# Pairing a strand and a helix with lithostathine-1-like

This site on lithostathine-1-like, from Gigantopelta aegis, poses a problem of mixed chemistry. A strand offers backbone hydrogen bonds, nonpolar side chains lie among charged ones, and a nearby loop is rich in polar groups. A binder has to cover the greasy parts while compensating any polar group that it cuts off from water.

All structures and outcomes here are computed rather than measured, with effects on binding inferred from the modelled interfaces.

The target, possibly one domain of the full protein: MCYRLGLDKKNHDDAMAACQNDGGFLIRIDSQKKHDYFAELYQENVMSTSSQLWIDGDDSDDEDEWRFTDGTLMTYTHWASSEPDHNGDCVRIRLRNQKVEWWDDNCDRIHEYICETPTA

The starting minibinder, 71 residues long: QNYRDRTVSPEELEEIIRARGKERALEVFMRLAGSLASSKARFILRETSSGRLIAIIVPPGDRPPLELDLN

The predicted pose of the binder on its target:
Amino acid sequence: MCYRLGLDKKNHDDAMAACQNDGGFLIRIDSQKKHDYFAELYQENVMSTSSQLWIDGDDSDDEDEWRFTDGTLMTYTHWASSEPDHNGDCVRIRLRNQKVEWWDDNCDRIHEYICETPTA
Amino acid sequence: QNYRDRTVSPEELEEIIRARGKERALEVFMRLAGSLASSKARFILRETSSGRLIAIIVPPGDRPPLELDLN
Repeated sequence: MCYRLGLDKKNHDDAMAACQNDGGFLIRIDSQKKHDYFAELYQENVMSTSSQLWIDGDDSDDEDEWRFTDGTLMTYTHWASSEPDHNGDCVRIRLRNQKVEWWDDNCDRIHEYICETPTA
Repeated sequence: QNYRDRTVSPEELEEIIRARGKERALEVFMRLAGSLASSKARFILRETSSGRLIAIIVPPGDRPPLELDLN
């Protein structure tokens, strides 16, 4: 898989659709290895220190049951302290204080995003 | 999966991104290039069959490629 940075801010549904138009989906951060990769990108100053990025994950069907768009339950998570606070149904990451952490957010807000896309 | 790839220098890729007026993509690219300046990263310009241009940054080692849409 390759990672494509979505720099045209979109709401969660539109960000997912944009990734799908490229043959992929919003990134599924389903392991510590994937999490560490984006932590390294942040520490290498690739992302802005205040970037907020949509990733795959929502609890729209059942409150507090976080699922990827393929319907699988999310077992790996990296929530910031006191998150999720149930203010939203969609997952974003926040890059701050040398950390990559997850927040739940209103799905209608516009953010940059990360797609997973197939390699050629 | 029809596309054409051309390996380019980071300086050439910067010029291409700047000429296309993609300011946010340029900002991200300049941060990537700066952070990878002492590494063996590869830089590729891809033109897809539909005529889209994509900047591809291949870090050394096992790290996945990063892509920036230039359209």

At the start, the binder's strand 4 and the loop before it pair with the backbone of target Y3 and L5, while helix 2 lies against target L7 and V46. Each trial edits the parent sequence, meaning the best design so far. Residues belong to the binder unless introduced as the target's.

## Trial 1

Q: In helix 2, R24 and V28 both rest on target L7, and R24 forms a salt bridge with target E112. What do R24->H and V28->P do?

A: The variant ranks far worse, and no reliable binding pose emerges. Proline probably disrupts the helix, while histidine is shorter than arginine and mostly uncharged. Either could be responsible, and the parent sequence stays.

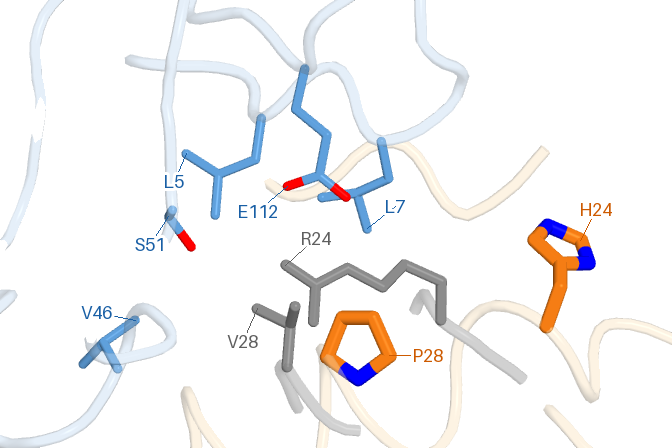
V28->P and R24->H, laid onto the earlier pose near target L7, V46 and E112, with old side chains gray, new ones orange and target residues blue. The close-ups each come from a single predicted structure, whose polar contacts are dashed; the description keeps to bonds found in a majority of the models.

## Trial 2

Q: R24 pairs with target E112, and L68 in strand 4 touches target L5. How do R24->M and L68->M fare?

A: Predicted affinity decreases, so both are dropped. M68 still meets target L5, and M24 lies against target L7 and T49. The likely cost is the salt bridge, which neutral methionine cannot make.

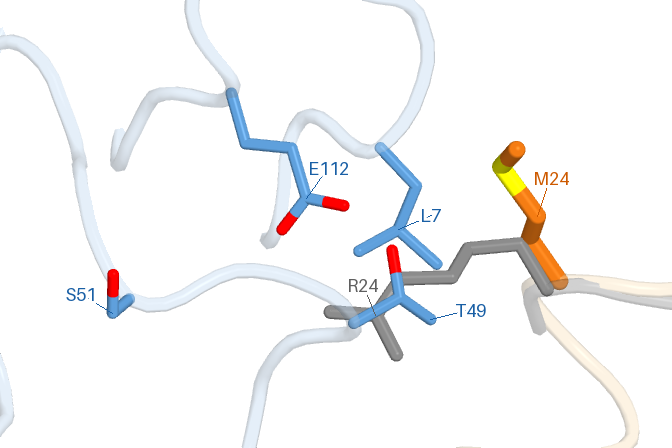
R24->M beside target L7, T49 and E112.

## Trial 3

Q: Neither L36 in helix 2 nor D69 in strand 4 consistently contacts the target. What follows from L36->F and D69->S?

A: The design ranks better and becomes the parent sequence. F36 only grazes target E44, S69 makes no lasting contact, and R31 stops packing against target N45. These contacts do not explain the gain.

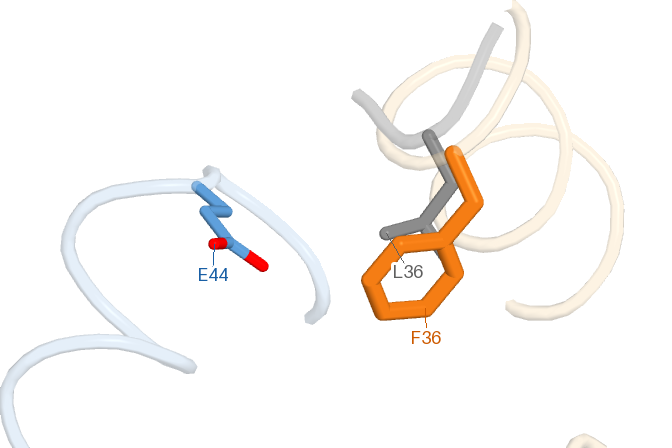
L36->F near target E44.

## Trial 4

Q: R24 bridges to target E112, while L66 in strand 4 nestles against target Y3, Y37 and L41. What happens with R24->N and L66->V?

A: This is expected to be a far weaker binder and is set aside. N24 touches target L7 and T49 without the salt bridge, and V66 meets target L5 and M47 instead. Helix 2 contacts also rearrange, suggesting that the shorter side chains let the binder shift.

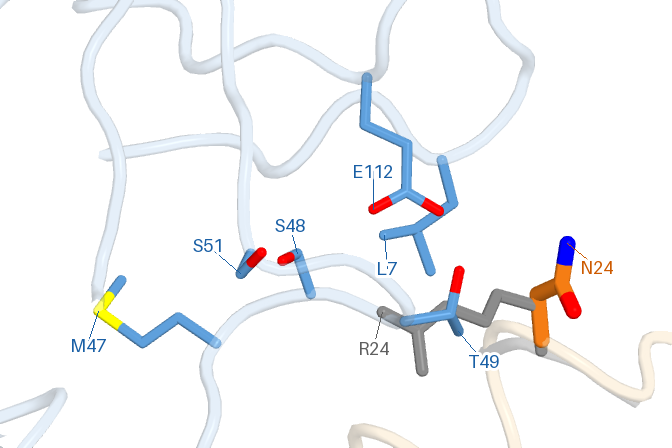
R24->N among target L7, T49 and E112.

## Trial 5

Q: R46 in strand 2 brushes target A120, and the loop residue P64 sits on target Y3 and Y37. What about R46->W and P64->V?

A: Predicted affinity is about the same, and neither edit is kept. V64 preserves proline's contacts, including a backbone hydrogen bond to target Y37, and adds target C2. W46 settles against target A120 as binder Y3 leaves it, possibly an even trade.

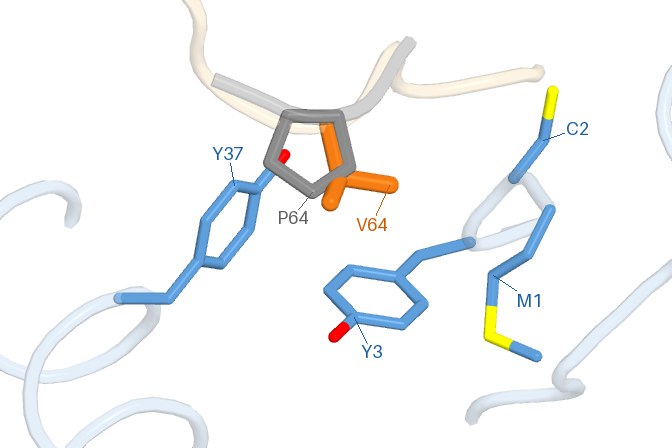
P64->V with target C2, Y3 and Y37.

## Trial 6

Q: In helix 2, R31 touches target V46, G34 has no regular partner, and S35 hydrogen bonds to the backbone of target E44. What comes of R31->E, G34->K and S35->A?

A: Together they are predicted to boost binding, and all enter the parent sequence. E31 hydrogen bonds to the backbone of target M47 and S48 and to that serine's side chain, while R24 and E27 gain contacts with target T49. K34 has no settled partner, and A35 only skims the surface. A carboxylate suits backbone NH and hydroxyl donors, offering a plausible explanation, though no edit is isolated.

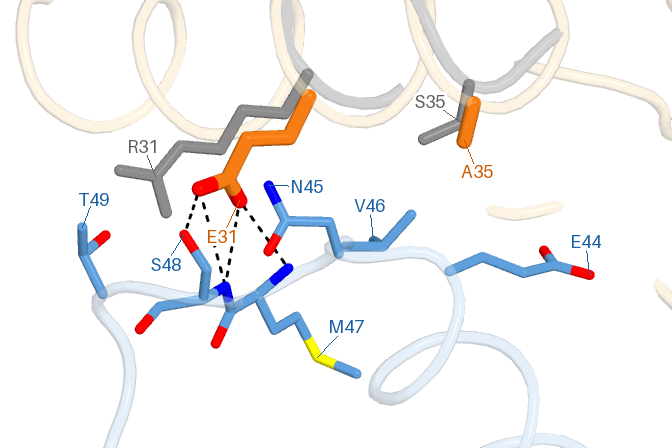
R31->E and S35->A along target E44 through T49.

## Trial 7

Q: V28 touches target L7, E31 bonds to target M47 and S48, and L66 meets target Y37 and L41. How do V28->L, E31->R and L66->Q compare?

A: Predicted affinity is far lower, and the parent sequence stands. The binder cannot be placed with confidence, so the causes are conjecture: leucine may crowd the helix face, arginine cannot accept glutamate's hydrogen bonds, and glutamine brings polarity to a greasy patch.

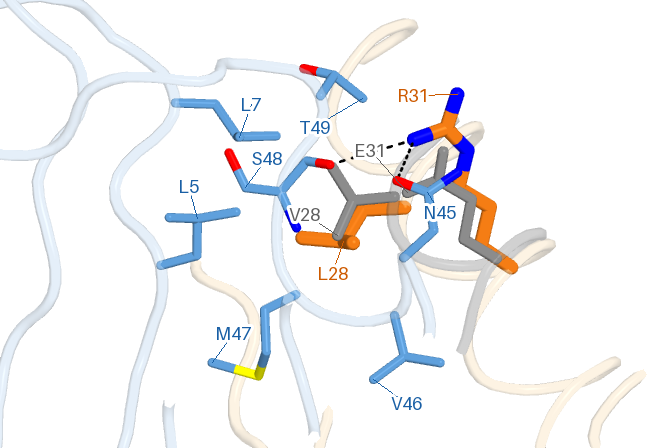
E31->R and V28->L near target L7, M47 and S48.

## Trial 8

Q: In helix 2, A25 and F36 lightly brush target L7 and L41 respectively, while L68 rests on target L5. What do A25->V, F36->Y and L68->M change?

A: The variant ranks about level and is not adopted. V25 and M68 both reach target L7, Y36 remains peripheral, and E27 gains a hydrogen bond to target T49. Extra packing here seems to add little.

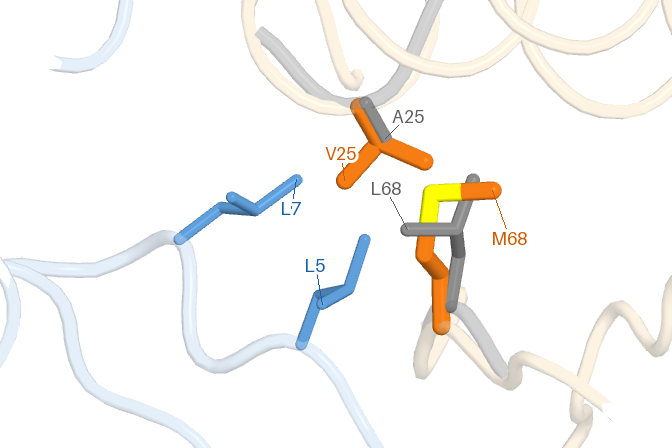
L68->M and A25->V beside target L5 and L7.

## Trial 9

Q: R20 in helix 1 has no persistent target contact, whereas E31 bonds to target M47 and S48. Where do R20->Q and E31->S lead?

A: They are predicted to diminish binding and are discarded. Q20 stays out of contact, and S31 only grazes the target loop. Serine is probably too short to replace glutamate's hydrogen bonds, and it lacks the charge that strengthens them.

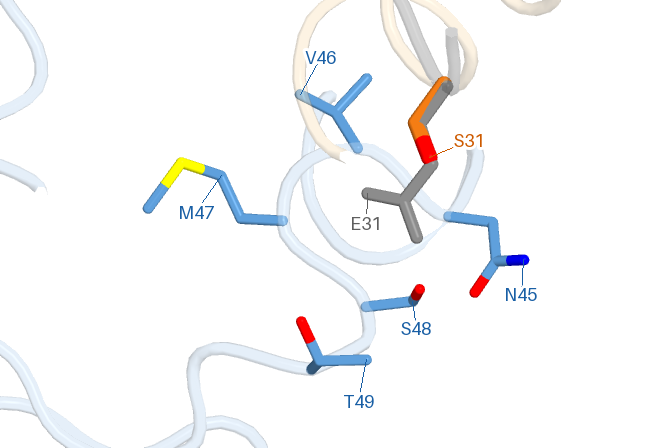
E31->S facing target N45 through T49.

## Trial 10

Q: E27 and L32 in helix 2 touch target T49 and V46 respectively, and I54 in strand 3 touches target R4. What is the effect of E27->D, L32->V and I54->T?

A: Predicted affinity holds roughly steady, leaving the parent sequence in place. Each smaller side chain loosens or loses its contact. Meanwhile R24 bonds to the backbone of target T49 and F36 reaches target V46, which may compensate.

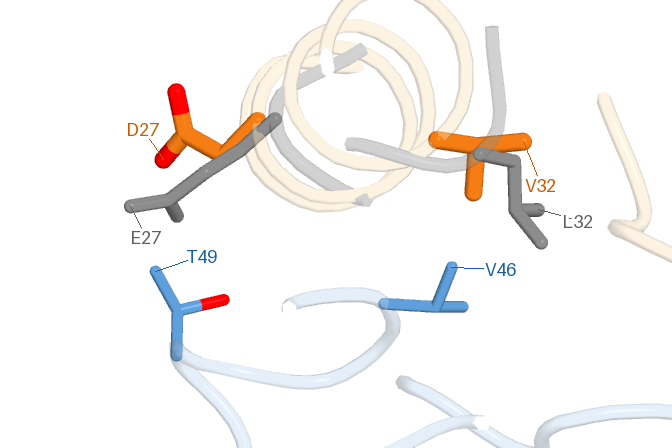
L32->V and E27->D with target V46 and T49.

## Trial 11

Q: R24 now contacts target L7, T49, S50 and E112, and L66 lies on target Y37 and L41. How do R24->K and L66->I fare?

A: Predicted affinity increases, and both edits join the parent sequence. K24 keeps the salt bridge with target E112 and both packs against and hydrogen bonds to target T49. I66 spans target Y3, L5, Y37 and L41. Retained charge with broader nonpolar coverage may explain the gain, but the contributions cannot be separated.

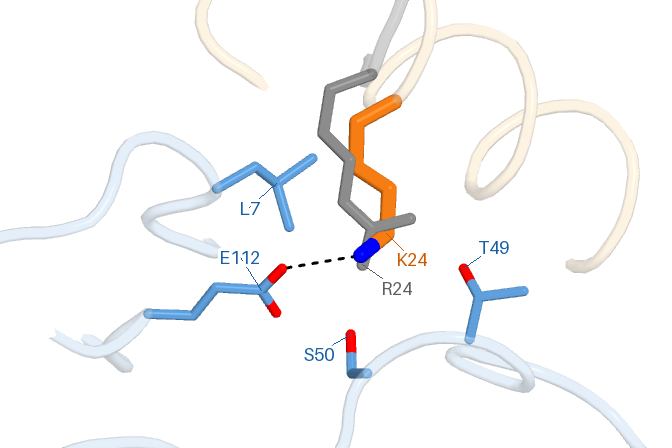
R24->K among target L7, T49, S50 and E112.

## Trial 12

Q: The loop residue R63 touches target Y37. E67 in strand 4 pairs with the backbone of target Y3 and L5 and forms a salt bridge with target R4. What happens with R63->L and E67->Y?

A: The ranking hardly moves, so the edits are not carried forward. L63 still meets target Y37. Y67 keeps the backbone pairing, adds packing against target Y3 and A120, and hydrogen bonds to target D22, perhaps offsetting the lost salt bridge.

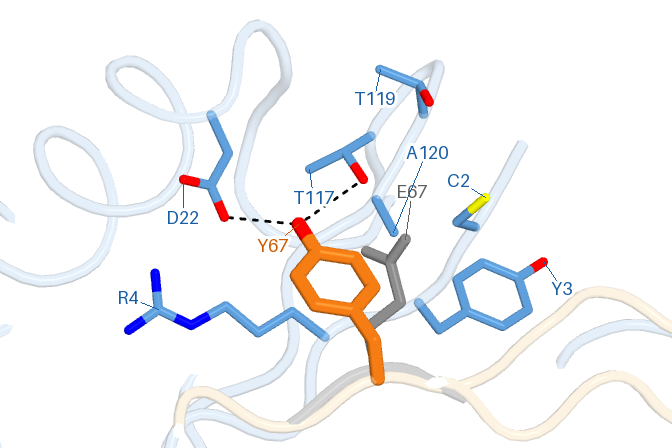
E67->Y beside target Y3, R4, D22, T117 and A120.

## Trial 13

Q: V28 rests on target L7, E31 bonds to target M47 and S48, and L32 touches target V46. What follows from V28->T, E31->I and L32->M?

A: Predicted affinity decreases sharply, and the variant is dropped. M32 holds on to target V46, but T28 and I31 make only glancing contacts. The helix face is probably mismatched, with a hydroxyl at a nonpolar position and a hydrocarbon where hydrogen bonds were.

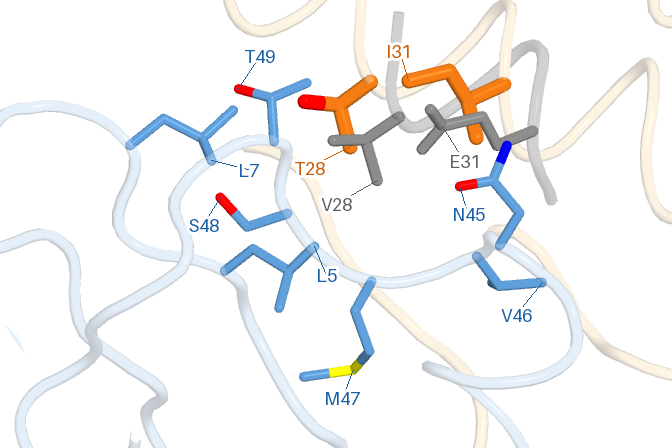
E31->I and V28->T near target L7, V46, M47 and S48.

## Trial 14

Q: Binder Y3 in strand 1 touches target A120, while I54 and E67 both engage target R4. What do Y3->I, I54->E and E67->Q do?

A: The result is expected to be a weaker binder and is not kept. E54 takes over the salt bridge with target R4, Q67 retains backbone pairing but loses the hydrogen bond to target T117, and I3 scarcely reaches target A120. The relocated charge apparently fails to cover these losses.

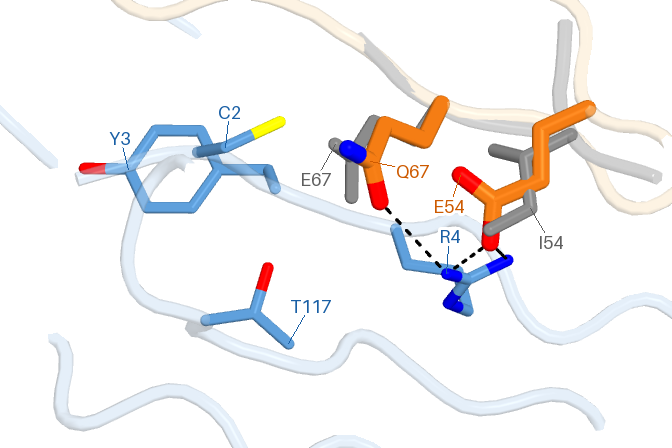
E67->Q and I54->E around target C2, R4 and T117.

## Trial 15

Q: E27 hydrogen bonds to target T49, V28 sits on target L7, and A35 skims target E44 and V46. What about E27->Y, V28->A and A35->L?

A: This combination ranks worse, so the parent sequence remains. Y27 and L35 lean on target T49 and E44 respectively, but A28 loses target L7. Even the unedited E31 loses its hydrogen bonds, suggesting that the redistributed bulk changes how the helix sits.

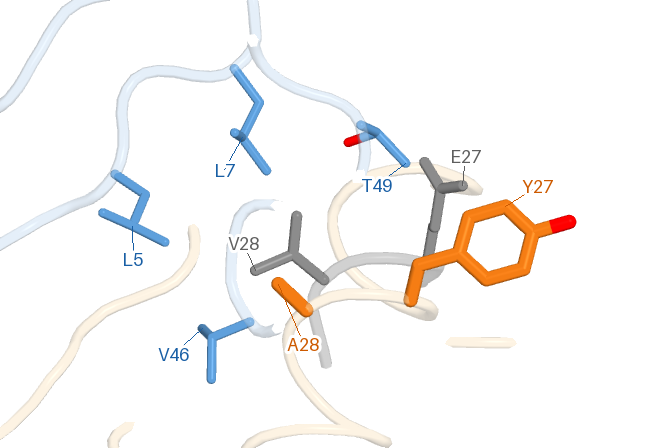
E27->Y and V28->A with target L5, L7, V46 and T49.

## Trial 16

Q: K24 contacts target L7, T49 and E112, and L68 covers target L5. What comes of K24->F and L68->A?

A: The pair is predicted to diminish binding greatly and is rejected. No dependable pose is found. Phenylalanine cannot form the salt bridge and alanine offers little packing, so both helix and strand may lose their footing.

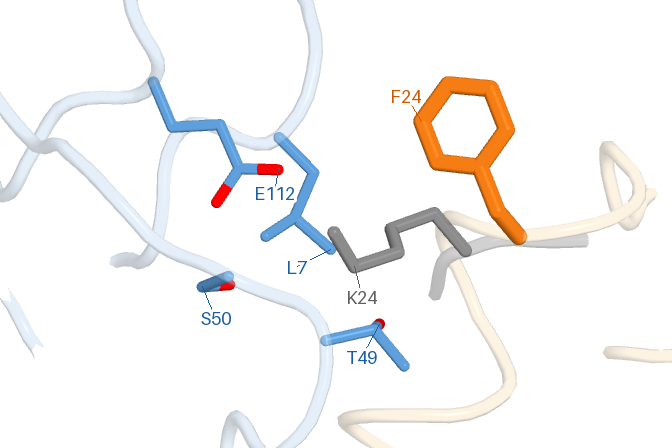
K24->F, laid onto the earlier pose near target L7, T49, S50 and E112.

## Trial 17

Q: K24 and E67 form salt bridges with target E112 and R4 respectively. How do K24->F and E67->L fare together?

A: The variant ranks far worse and is discarded, again with its placement uncertain. Position 67 gave up its charge in trial 12 without a net penalty, so suspicion falls on F24, although that edit is never tested alone.

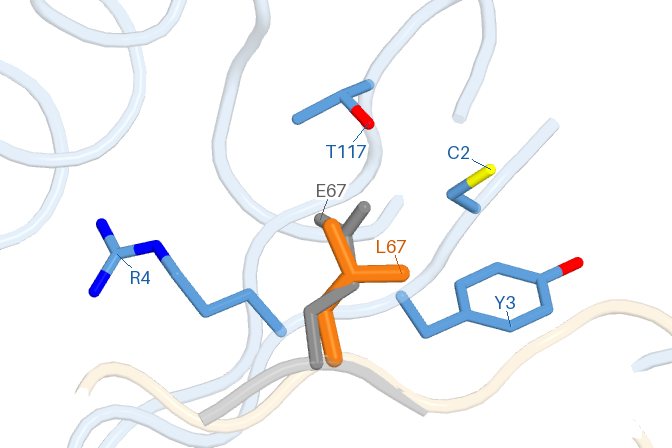
E67->L near target C2, Y3, R4 and T117.

## Trial 18

Q: I16 in helix 1 has no regular target partner, K24 engages target L7, T49 and E112, and E31 bonds to target M47 and S48. What do I16->V, K24->R and E31->R change?

A: Predicted affinity is lower, and the edits are left behind. V16 stays out of contact. R24 keeps the salt bridge, but neither it nor E27 holds target T49, and R31 bonds to the backbone of target N45 instead. A looser grip on the target loop is the likely cause.

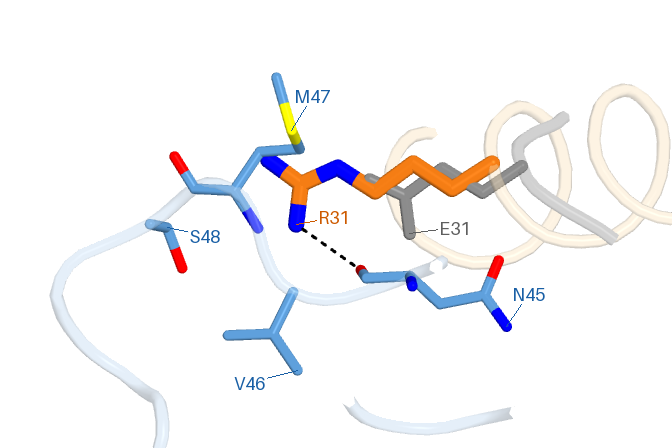
E31->R beside target N45, V46, M47 and S48.

## What this target wants

The best design comes from trial 11 and ranks far better than the start. It carries R24->K, R31->E, G34->K, S35->A, L36->F, L66->I and D69->S, and its interface is predicted with confidence.

Its sequence: QNYRDRTVSPEELEEIIRARGKEKALEVFMELAKAFASSKARFILRETSSGRLIAIIVPPGDRPPIELSLN

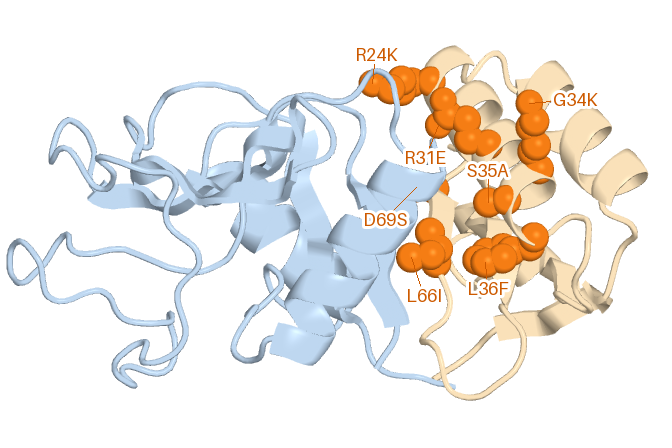
The final complex, with the target pale blue, the binder pale orange and side chains that differ from the start as orange spheres.

On helix 2, the predictions favor a long, positive side chain at position 24, reaching across target L7 to target E112. They favor valine at 28 against target L7, and glutamate at 31 to accept hydrogen bonds from target M47 and S48.

Along strand 4, they favor backbone pairing with target Y3 and L5, flanked by nonpolar side chains: isoleucine or leucine at 66 for the patch around target Y37 and L41, and leucine or methionine at 68 for target L5. Position 67 accommodates glutamate or tyrosine, and loop positions 63 and 64 also tolerate change.

Because the edits come in groups, these preferences are inferences. The predictions argue against an uncharged residue at 24, proline within helix 2, replacing the glutamate at 31, and smaller or polar side chains at 28 and 66.